Changing a nanobody against the cell shape protein CcmA

The nanobody covered a surface of short strands and neighbouring loops on CcmA, a cell shape determination protein from a Marinimicrobia bacterium. Hydrophobic side chains lay there among small polar residues, aspartates and lysines. Every structure and outcome described here was computed, and none was measured.

Target sequence: MSLLNNKNNNISSIVGPEMEIKGDVSVKGDLLIYGTIHGDVKSSGDIITAKDSVINGNMESQNASISGKIKGNLAIKSKITLKKNAHLEGDLKAAIITLEEGAKFDGMCSMVNQKLNNATTINRSFKTANEQV

Starting nanobody: EVQLVESGGGLVQPGGSLRLSCVGSGRTDSIVMRGWYRQAPGQEPEFLARILLFGSIYYADSVKGRFTISRDLAKSTVYLQMDYLKPEDTAVYYCNALTLETADAAWGQGTQVTVSS

Backbone model:
């Protein structure tokens, strides 16, 4: 019996600098964004945005490195870094947040360790919290 | 603005091992992905392995279990450990990198690997 070949090569997805997407993007695995996206972006892996990238929408990923502009809310399971050219307008949730000198962030942030908590428990905490970090 | 230099190629017998190195210089802090490719004469380039900024590793099925990618971030160096080498692994091996600045990959000059008895 021959083994079936893996139909999904583990290839990172890349949005090129000339690409403008109008709609939501969902990727299994890592996503590298040089272009523009008008919509929500979701990855089961890591998202990296390049210096001139633009995202108008919300983002979810495991880890993130942001070097471009984002208007929307970020829900990052583990670590996010806003690099020196980053500009985030929106709220940010992650376990570890790093802001490099020069990054611009206009919004609320909440540092939450998602590895250890049930989503239901964390959701109740966010619904009742008057505190924003 | 990133320059890449491969080394470690050479002549090896079937079943042998080699470790390739790819040293980066220049604006290496902008690198978000490093990879290895090979090209045999008369064939298209073949993806082998890549490692992303946060450490995710991907291998081509053809080399999975025999080749291992690793890196030393302090030296801006990526490695390809190649075990159980076969004559069909004979090729020029190239490393590449993608950066935060451009989607155009930077490439090394290549290093020859020859597997023969």
């Amino acid at each position: 019996m021959s083994l079936l070949n893996n139909k999904n090569n583990n290839i990172s997805s890349i949005v090129g600098p000339e690409m403008e997407i109008k709609g939501d993007v969902s990727v299994k695995g890592d996503l590298l964004i040089y272009g523009t996206i008008h919509g929500d972006v979701k990855s089961s892996g890591d998202i990296i945005t390049a210096k001139d990238s633009v995202i108008n929408g919300n983002m979810e990923s495991q880890n993130a490195s942001i070097s471009g502009k984002i208007k929307g809310n970020l829900a990052i399971k583990s670590k996010i870094t806003l690099k020196k050219n980053a500009h985030l307008e929106g709220d940010l949730k992650a376990a570890i947040i790093t802001l490099e000198e020069g990054a611009k962030f206009d919004g609320m942030c909440s540092m939450v360790n998602q590895k250890l908590n049930n989503a239901t428990t964390i959701n109740r905490s966010f619904k009742t919290a008057n505190e924003q970090v | 603005e990133v320059q890449l230099v491969e080394s470690g190629g050479g002549l090896v017998q079937p079943g042998g091992s080699l470790r390739l190195s790819c040293v980066g210089s220049g604006r290496t802090d902008s690198i978000v992905m490093r990879g290895w490719y090979r090209q045999a004469p008369g064939q298209e380039p073949e993806f082998l392995a890549r490692i992303l900024l946060f450490g995710s590793i991907y291998y081509a099925d053809s080399v999975k279990g025999r080749f291992t990618i690793s890196r030393d971030l302090a030296k801006s160096t990526v490695y390809l450990q190649m075990d159980y080498l076969k004559p069909e692994d004979t090729a020029v091996y190239y490393c590449n990198a993608l950066t935060l600045e451009t989607a155009d990959a930077a490439w090394g000059q290549g290093t020859q690997v020859t597997v023969s008895s």

Numbering runs sequentially along each chain. At the start, the binder's CDR1 loop touched target Leu32 and Ile48, CDR2 reached from Asp30 to Ser65, and CDR3 lay along Pro17, Tyr34, Lys51 and Ser67. All changes were made in the binder, and the residues named as their contacts belong to the target.

Trial 1. Leu53→Tyr replaced a CDR2 leucine that rested against target Ile48. The predicted result was a wash, and the starting design was kept. The tyrosine lay against Ser65 instead, the binder shifted, and its Ala103 lost contact with target Pro17. The new contact may simply have offset those given up.

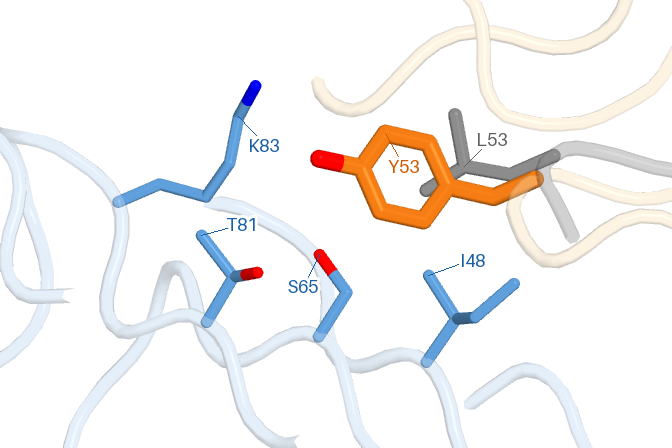
Leu53→Tyr near target Ile48, Ser65, Thr81 and Lys83, with the old side chain gray, the new one orange and target residues blue. Here and below, any dashes link polar atoms that lie close in one sampled model; the description keeps to bonds found in a majority of the models.

Trial 2. Ser56→Glu in CDR2 came with Leu100→Asp in CDR3. The serine had hydrogen-bonded to target Asp30, while the leucine touched Ser67 and made a backbone hydrogen bond with Lys51. Predicted binding improved, and both changes were carried forward. Glu56 only grazed Asp30, but Asp100 kept the leucine's contacts and added a hydrogen bond to Ser67 and a salt bridge to Lys83. Binder Asp29 also gained a backbone hydrogen bond with Lys83, while Glu101 lost its salt bridge to Lys51. A carboxylate suits a neighbouring hydroxyl and lysine, though neither change was tested alone.

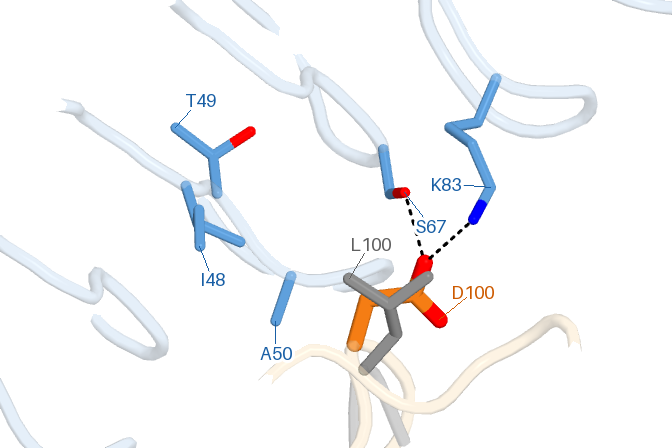
Leu100→Asp near target Ile48, Thr49, Ala50, Ser67 and Lys83.

Trial 3. Leu53→Gly removed the side chain lying against target Ile48. The modelled interaction suffered, and the change was dropped. Glycine made no lasting contact, so the loss probably reflected missing packing, perhaps with a looser loop.

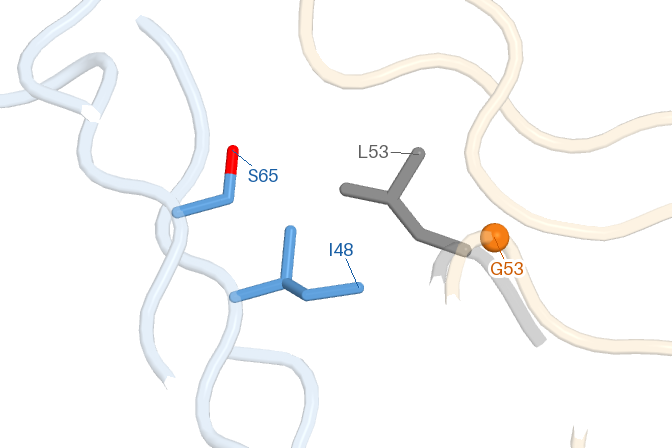
Leu53→Gly near target Ile48 and Ser65.

Trial 4. Leu98→His and Glu101→Gly altered CDR3, where the leucine had brushed target Ile14, Leu32 and Tyr34, and the glutamate had brushed Lys51. Predicted binding fell below that of the best design so far, and neither was kept. Both new residues only grazed Tyr34. Histidine may have suited the hydrophobic patch poorly, or glycine may have made the loop too flexible.

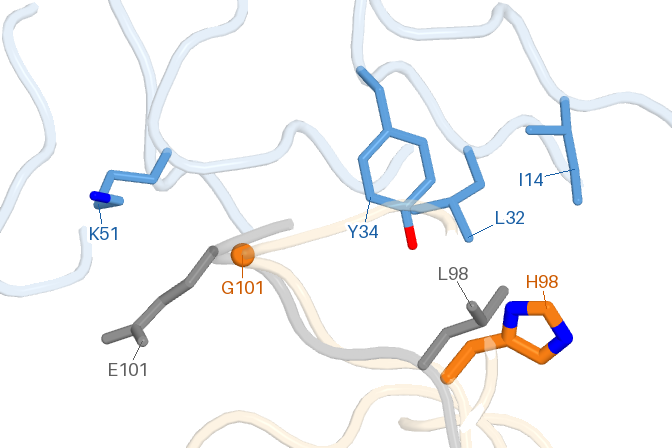
Leu98→His and Glu101→Gly near target Ile14, Leu32, Tyr34 and Lys51.

Trial 5. Phe54→Asp was paired with Leu98→Asp. The CDR2 phenylalanine had covered target Asp46, Asn63, Ala64 and Ser65, and the leucine lay lightly on the patch around Leu32. The prediction was a severe impairment, and the pair was discarded. No reliable binding position emerged. Placing negative charges beside Asp46 and a hydrophobic patch was plausibly costly, but the two effects could not be separated.

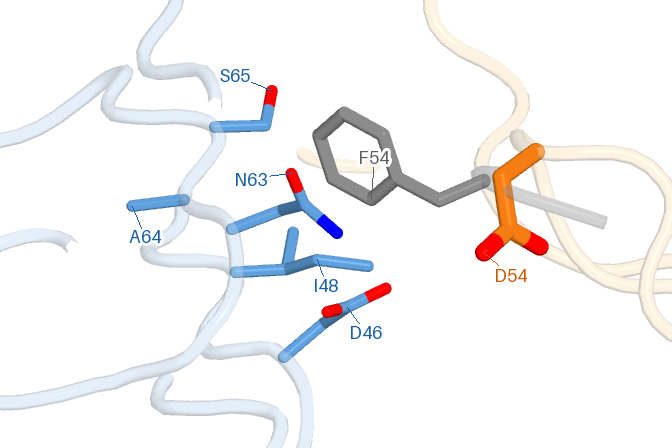
Phe54→Asp near target Asp46, Ile48, Asn63, Ala64 and Ser65.

Trial 6. Tyr58→Val replaced a CDR2 ring that leaned on target Asn10 and hydrogen-bonded to Asp30. With it, predicted binding was essentially unchanged, and the tyrosine stayed. Valine only skimmed Asn9 and Asn10. The lost hydrogen bond apparently mattered little, perhaps because water could replace it.

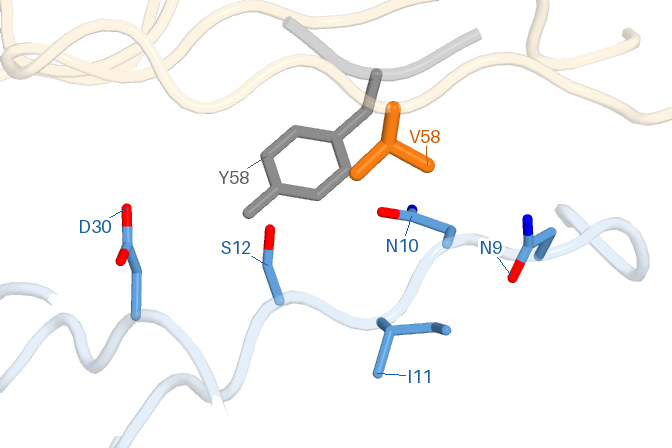
Tyr58→Val near target Asn9, Asn10, Ile11, Ser12 and Asp30.

Trial 7. Tyr59→Phe removed the hydroxyl from a CDR2 residue in faint contact with target Asn10. The computed interaction was about the same, and the change was not adopted. Phenylalanine had no persistent contact, consistent with a position at the margin of the interface.

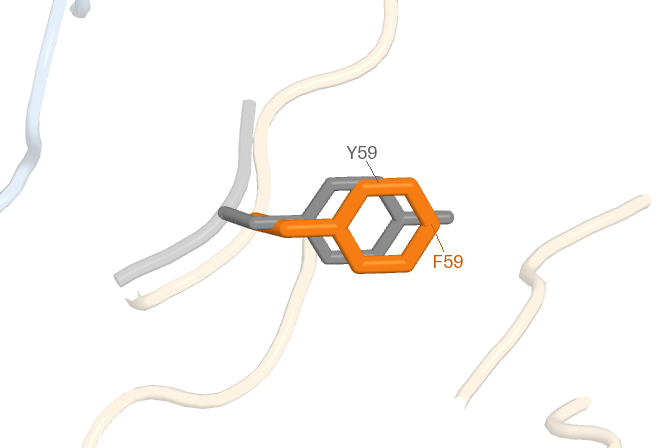
Tyr59→Phe, with no target residue close enough to be drawn.

Trial 8. Phe54→Asn put a small amide in place of the ring covering target Asp46 and Asn63 to Ser65. Predicted binding dropped far below that of the best design so far, and the phenylalanine stayed. Asparagine hydrogen-bonded to Asp30 and Asp46 but lost the ring's packing. Such bonds must compete with water, and they apparently could not replace a broad, flat contact.

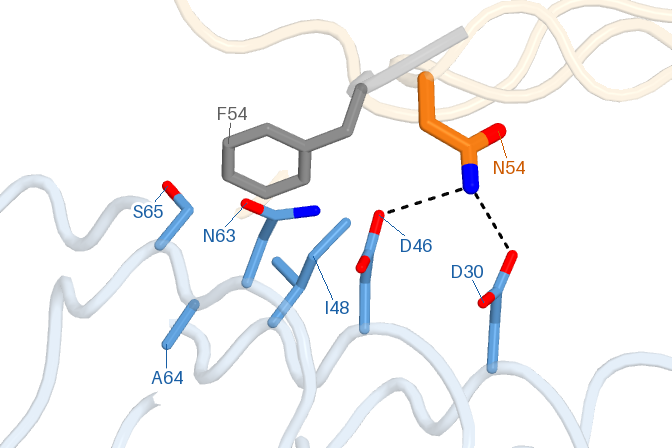
Phe54→Asn near target Asp30, Asp46, Ile48, Asn63, Ala64 and Ser65.

Trial 9. Val32→Lys in CDR1 came with Leu98→Ala. The valine had nestled against target Leu32 and Ile48, and the leucine brushed Ile14, Leu32 and Tyr34. A large impairment was predicted, and neither change survived. The binder could not be placed with confidence. A long, charged side chain on hydrophobic surface may have been responsible, as may the loss of the leucine's bulk.

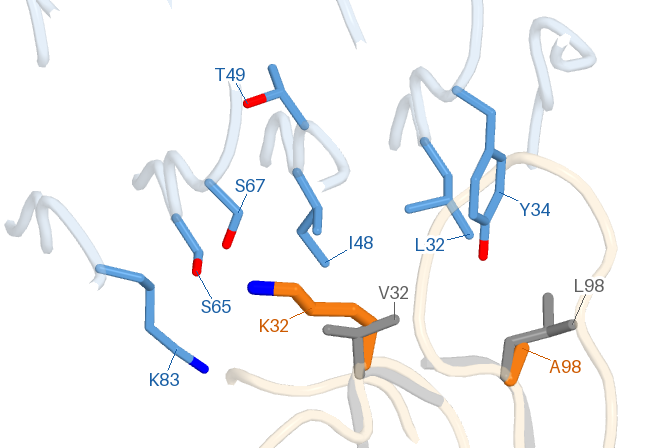
Val32→Lys and Leu98→Ala, laid onto the earlier design's pose, near target Leu32, Tyr34, Ile48 and Ser67.

Trial 10. Phe54→Leu kept a hydrophobic side chain at the position covering target Asp46 and Asn63 to Ser65. Predicted binding was greatly weakened, and the change was dropped. Leucine lay against only Asn63 and Ala64, and binder Tyr58 no longer leaned on Asn10. Taken with the asparagine result, this suggested that the ring's size and flat shape mattered beyond its hydrophobicity.

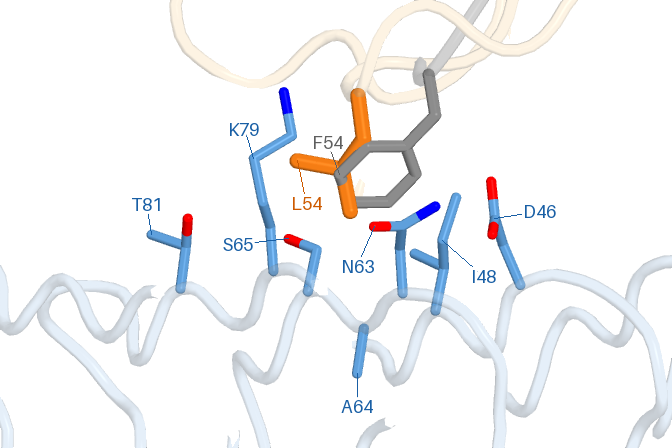
Phe54→Leu near target Asp46, Ile48, Asn63, Ala64, Ser65 and Lys79.

Trial 11. Asp100→Ile replaced the residue that bonded to target Ser67, Lys83 and the backbone of Lys51. The modelled interaction suffered badly, and the aspartate stayed. Isoleucine kept the backbone bond and still touched Ser67, but the side-chain hydrogen bond and salt bridge were gone. This single change suggested that the carboxylate was valuable, although isoleucine's branched shape may have added to the cost.

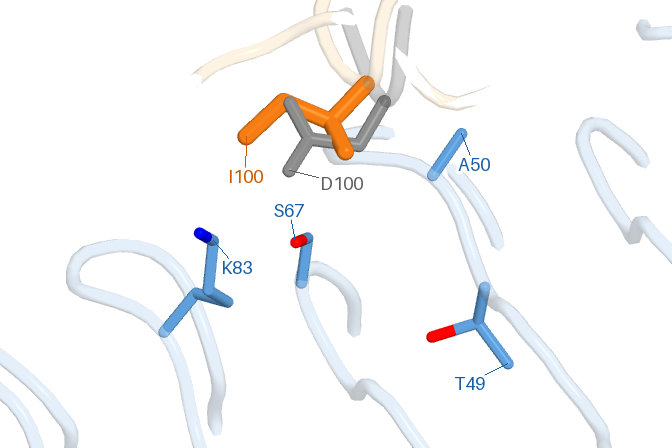
Asp100→Ile near target Thr49, Ala50, Ser67 and Lys83.

Trial 12. Leu52→Arg changed a CDR2 residue resting against target Asp30. Predicted binding went down relative to the best design so far, and the leucine stayed. Arginine kept that contact, added a salt bridge to Asp30 and hydrogen-bonded to Ser12, so the contacts did not explain the result. The cost of immobilizing a long side chain and stripping its water may have outweighed the gains.

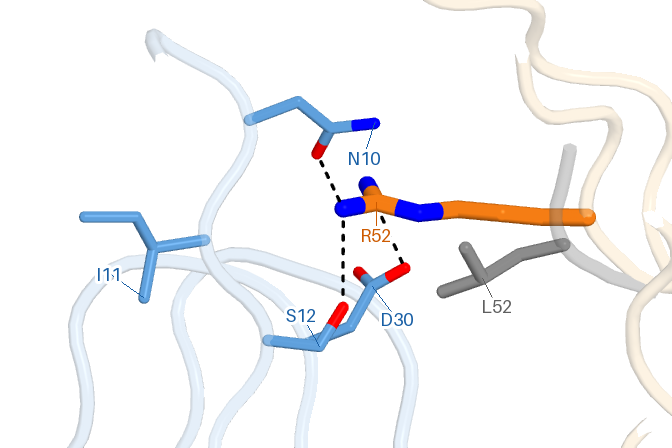
Leu52→Arg near target Asn10, Ile11, Ser12 and Asp30.

Trial 13. Arg34→Ser shortened a CDR1 residue that had no lasting contact with the target. An improvement was predicted, and the change was carried forward. Serine had no lasting contact either, so the interface offered no explanation. An indirect effect on loop shape or overall charge was possible.

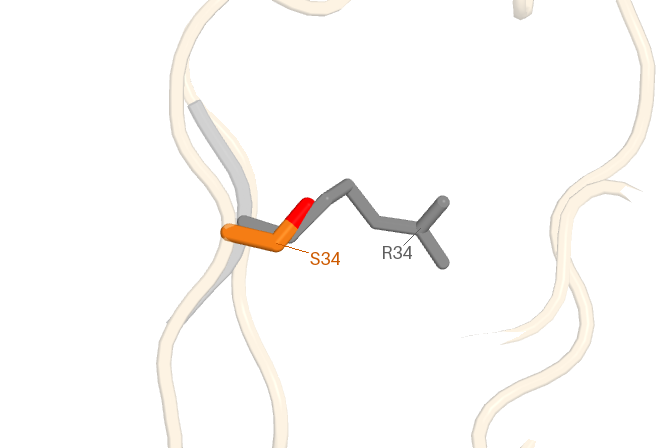
Arg34→Ser, with no target residue close enough to be drawn.

Trial 14. Thr102→Pro altered a CDR3 residue that by then only grazed target Tyr34. With it, predicted binding weakened sharply, and the threonine stayed. Proline made no stable contact, and binder Val32 came away from target Leu32. Proline restricts the backbone and lacks an amide hydrogen, so it may have distorted the loop.

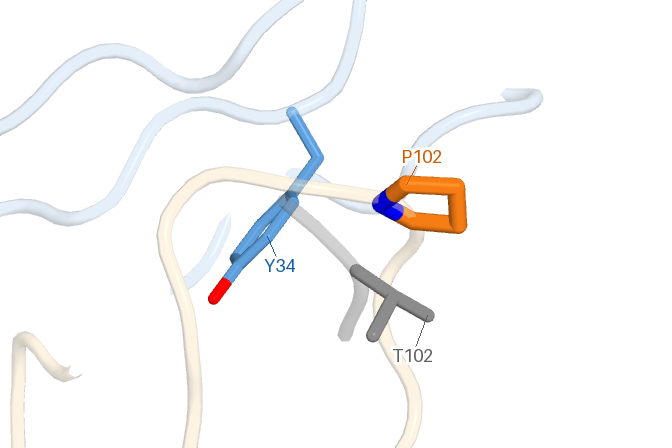
Thr102→Pro near target Tyr34.

Trial 15. Leu53→Tyr again replaced the leucine against target Ile48, now in a binder carrying Ser34, Glu56 and Asp100. The computed interaction benefited, and this became the best design so far. As before, the tyrosine lay against Ser65 and the binder shifted. Binder Phe54 traded Asp46 for Lys79, Tyr58 settled against Asp30, and Val32 left Leu32. This time Ala103 kept its contact with Pro17. The contrast with trial 1 suggested that the tyrosine's value depended on the rest of the binder.

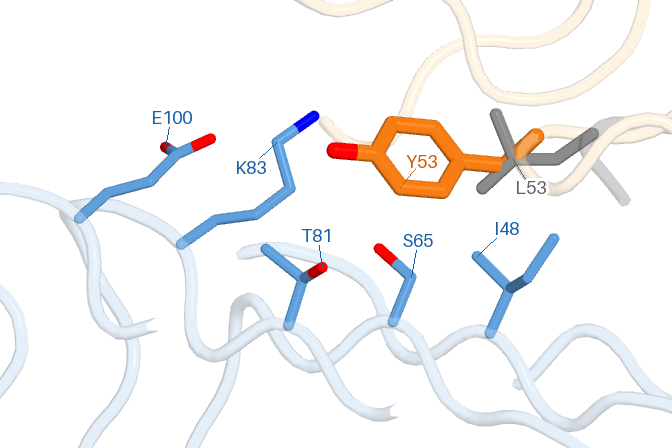
Leu53→Tyr near target Ile48, Ser65, Thr81, Lys83 and Glu100.

Trial 16. Val32→Ile came with Phe54→Leu. The valine had touched target Ile48, and the ring covered Asn63 to Ser65 and Lys79. Predicted binding fell far below that of the best design so far, and both were dropped. Isoleucine still met Ile48, while leucine kept Asn63 to Ser65 but lost Lys79. Binder Tyr53 gained contact with Lys83 and a hydrogen bond to target Glu100. Trial 10 made the missing ring the likelier cause, leaving isoleucine's own effect unknown.

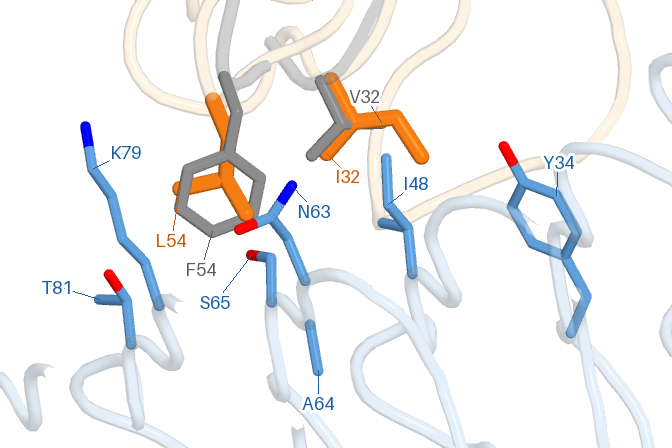
Val32→Ile and Phe54→Leu near target Ile48, Asn63, Ala64, Ser65 and Lys79.

Trial 17. Ala103→Ile enlarged a CDR3 residue sitting against target Pro17 and Tyr34. The prediction showed little difference, and the alanine stayed. Isoleucine kept those contacts and reached Ile14, while binder Asp29 formed a salt bridge with Lys84. The site apparently had room for more bulk without rewarding it.

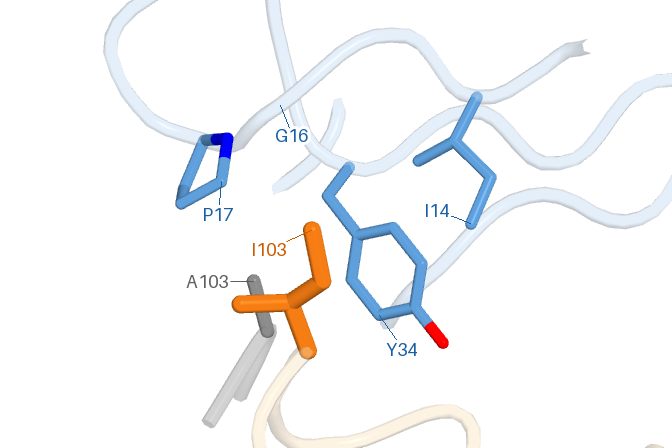
Ala103→Ile near target Ile14, Gly16, Pro17 and Tyr34.

Trial 18. Asp100→Val was combined with Ala103→Pro. The aspartate had bonded to target Lys51, Ser67 and Lys83, and the alanine touched Pro17 and Tyr34. Predicted binding weakened, and neither was kept. The binder shifted, and its Glu101 regained the salt bridge to Lys51. Proline preserved the alanine's contacts, while valine lost the side-chain bonds to Ser67 and Lys83. That loss echoed trial 11, though the proline may also have contributed.

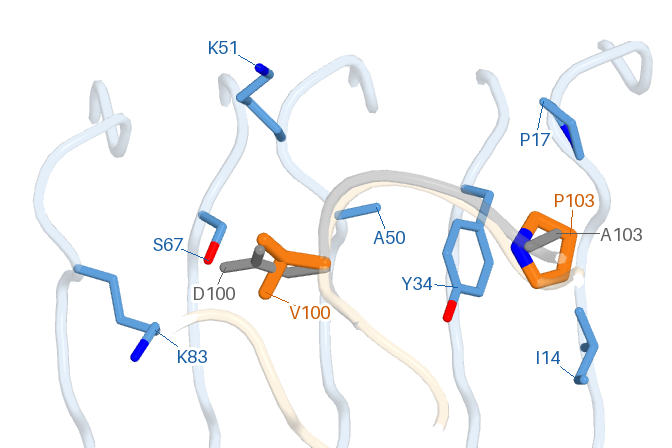
Asp100→Val and Ala103→Pro near target Pro17, Tyr34, Lys51, Ser67 and Lys83, with the old binder laid onto the new pose.

The overall best was the design from trial 15, carrying Arg34→Ser, Leu53→Tyr, Ser56→Glu and Leu100→Asp. It was predicted to bind far better than the starting nanobody, with a confidently modelled interface.

Final nanobody: EVQLVESGGGLVQPGGSLRLSCVGSGRTDSIVMSGWYRQAPGQEPEFLARILYFGEIYYADSVKGRFTISRDLAKSTVYLQMDYLKPEDTAVYYCNALTDETADAAWGQGTQVTVSS

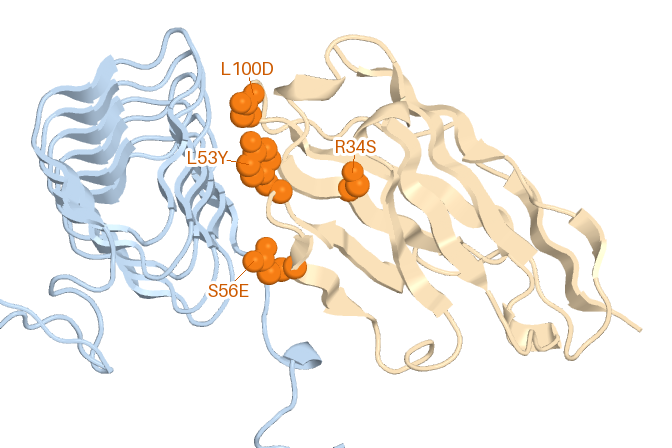
The final complex, with the target pale blue, the binder pale orange and side chains differing from the start shown as orange spheres.

The predictions most clearly favored a flat aromatic ring at binder position 54, covering target Asn63 to Ser65 and Lys79, and an aspartate at 100, bonding to Ser67 and Lys83. Position 53 needed some bulk, with tyrosine preferred only after other changes. Leucine was better than arginine at 52, and serine better than arginine at 34. Hydrophobic residues at 32 and 98, facing target Ile48 and Leu32, also seemed worth keeping, although they were only changed in pairs. Positions 58, 59 and 103 tolerated the single changes tried.

The predictions argued against smaller side chains at 54, branched hydrophobic ones at 100, glycine at 53 and proline at 102. They also warned against judging a change by its new polar bonds alone, since these brought no net gain at either 52 or 54.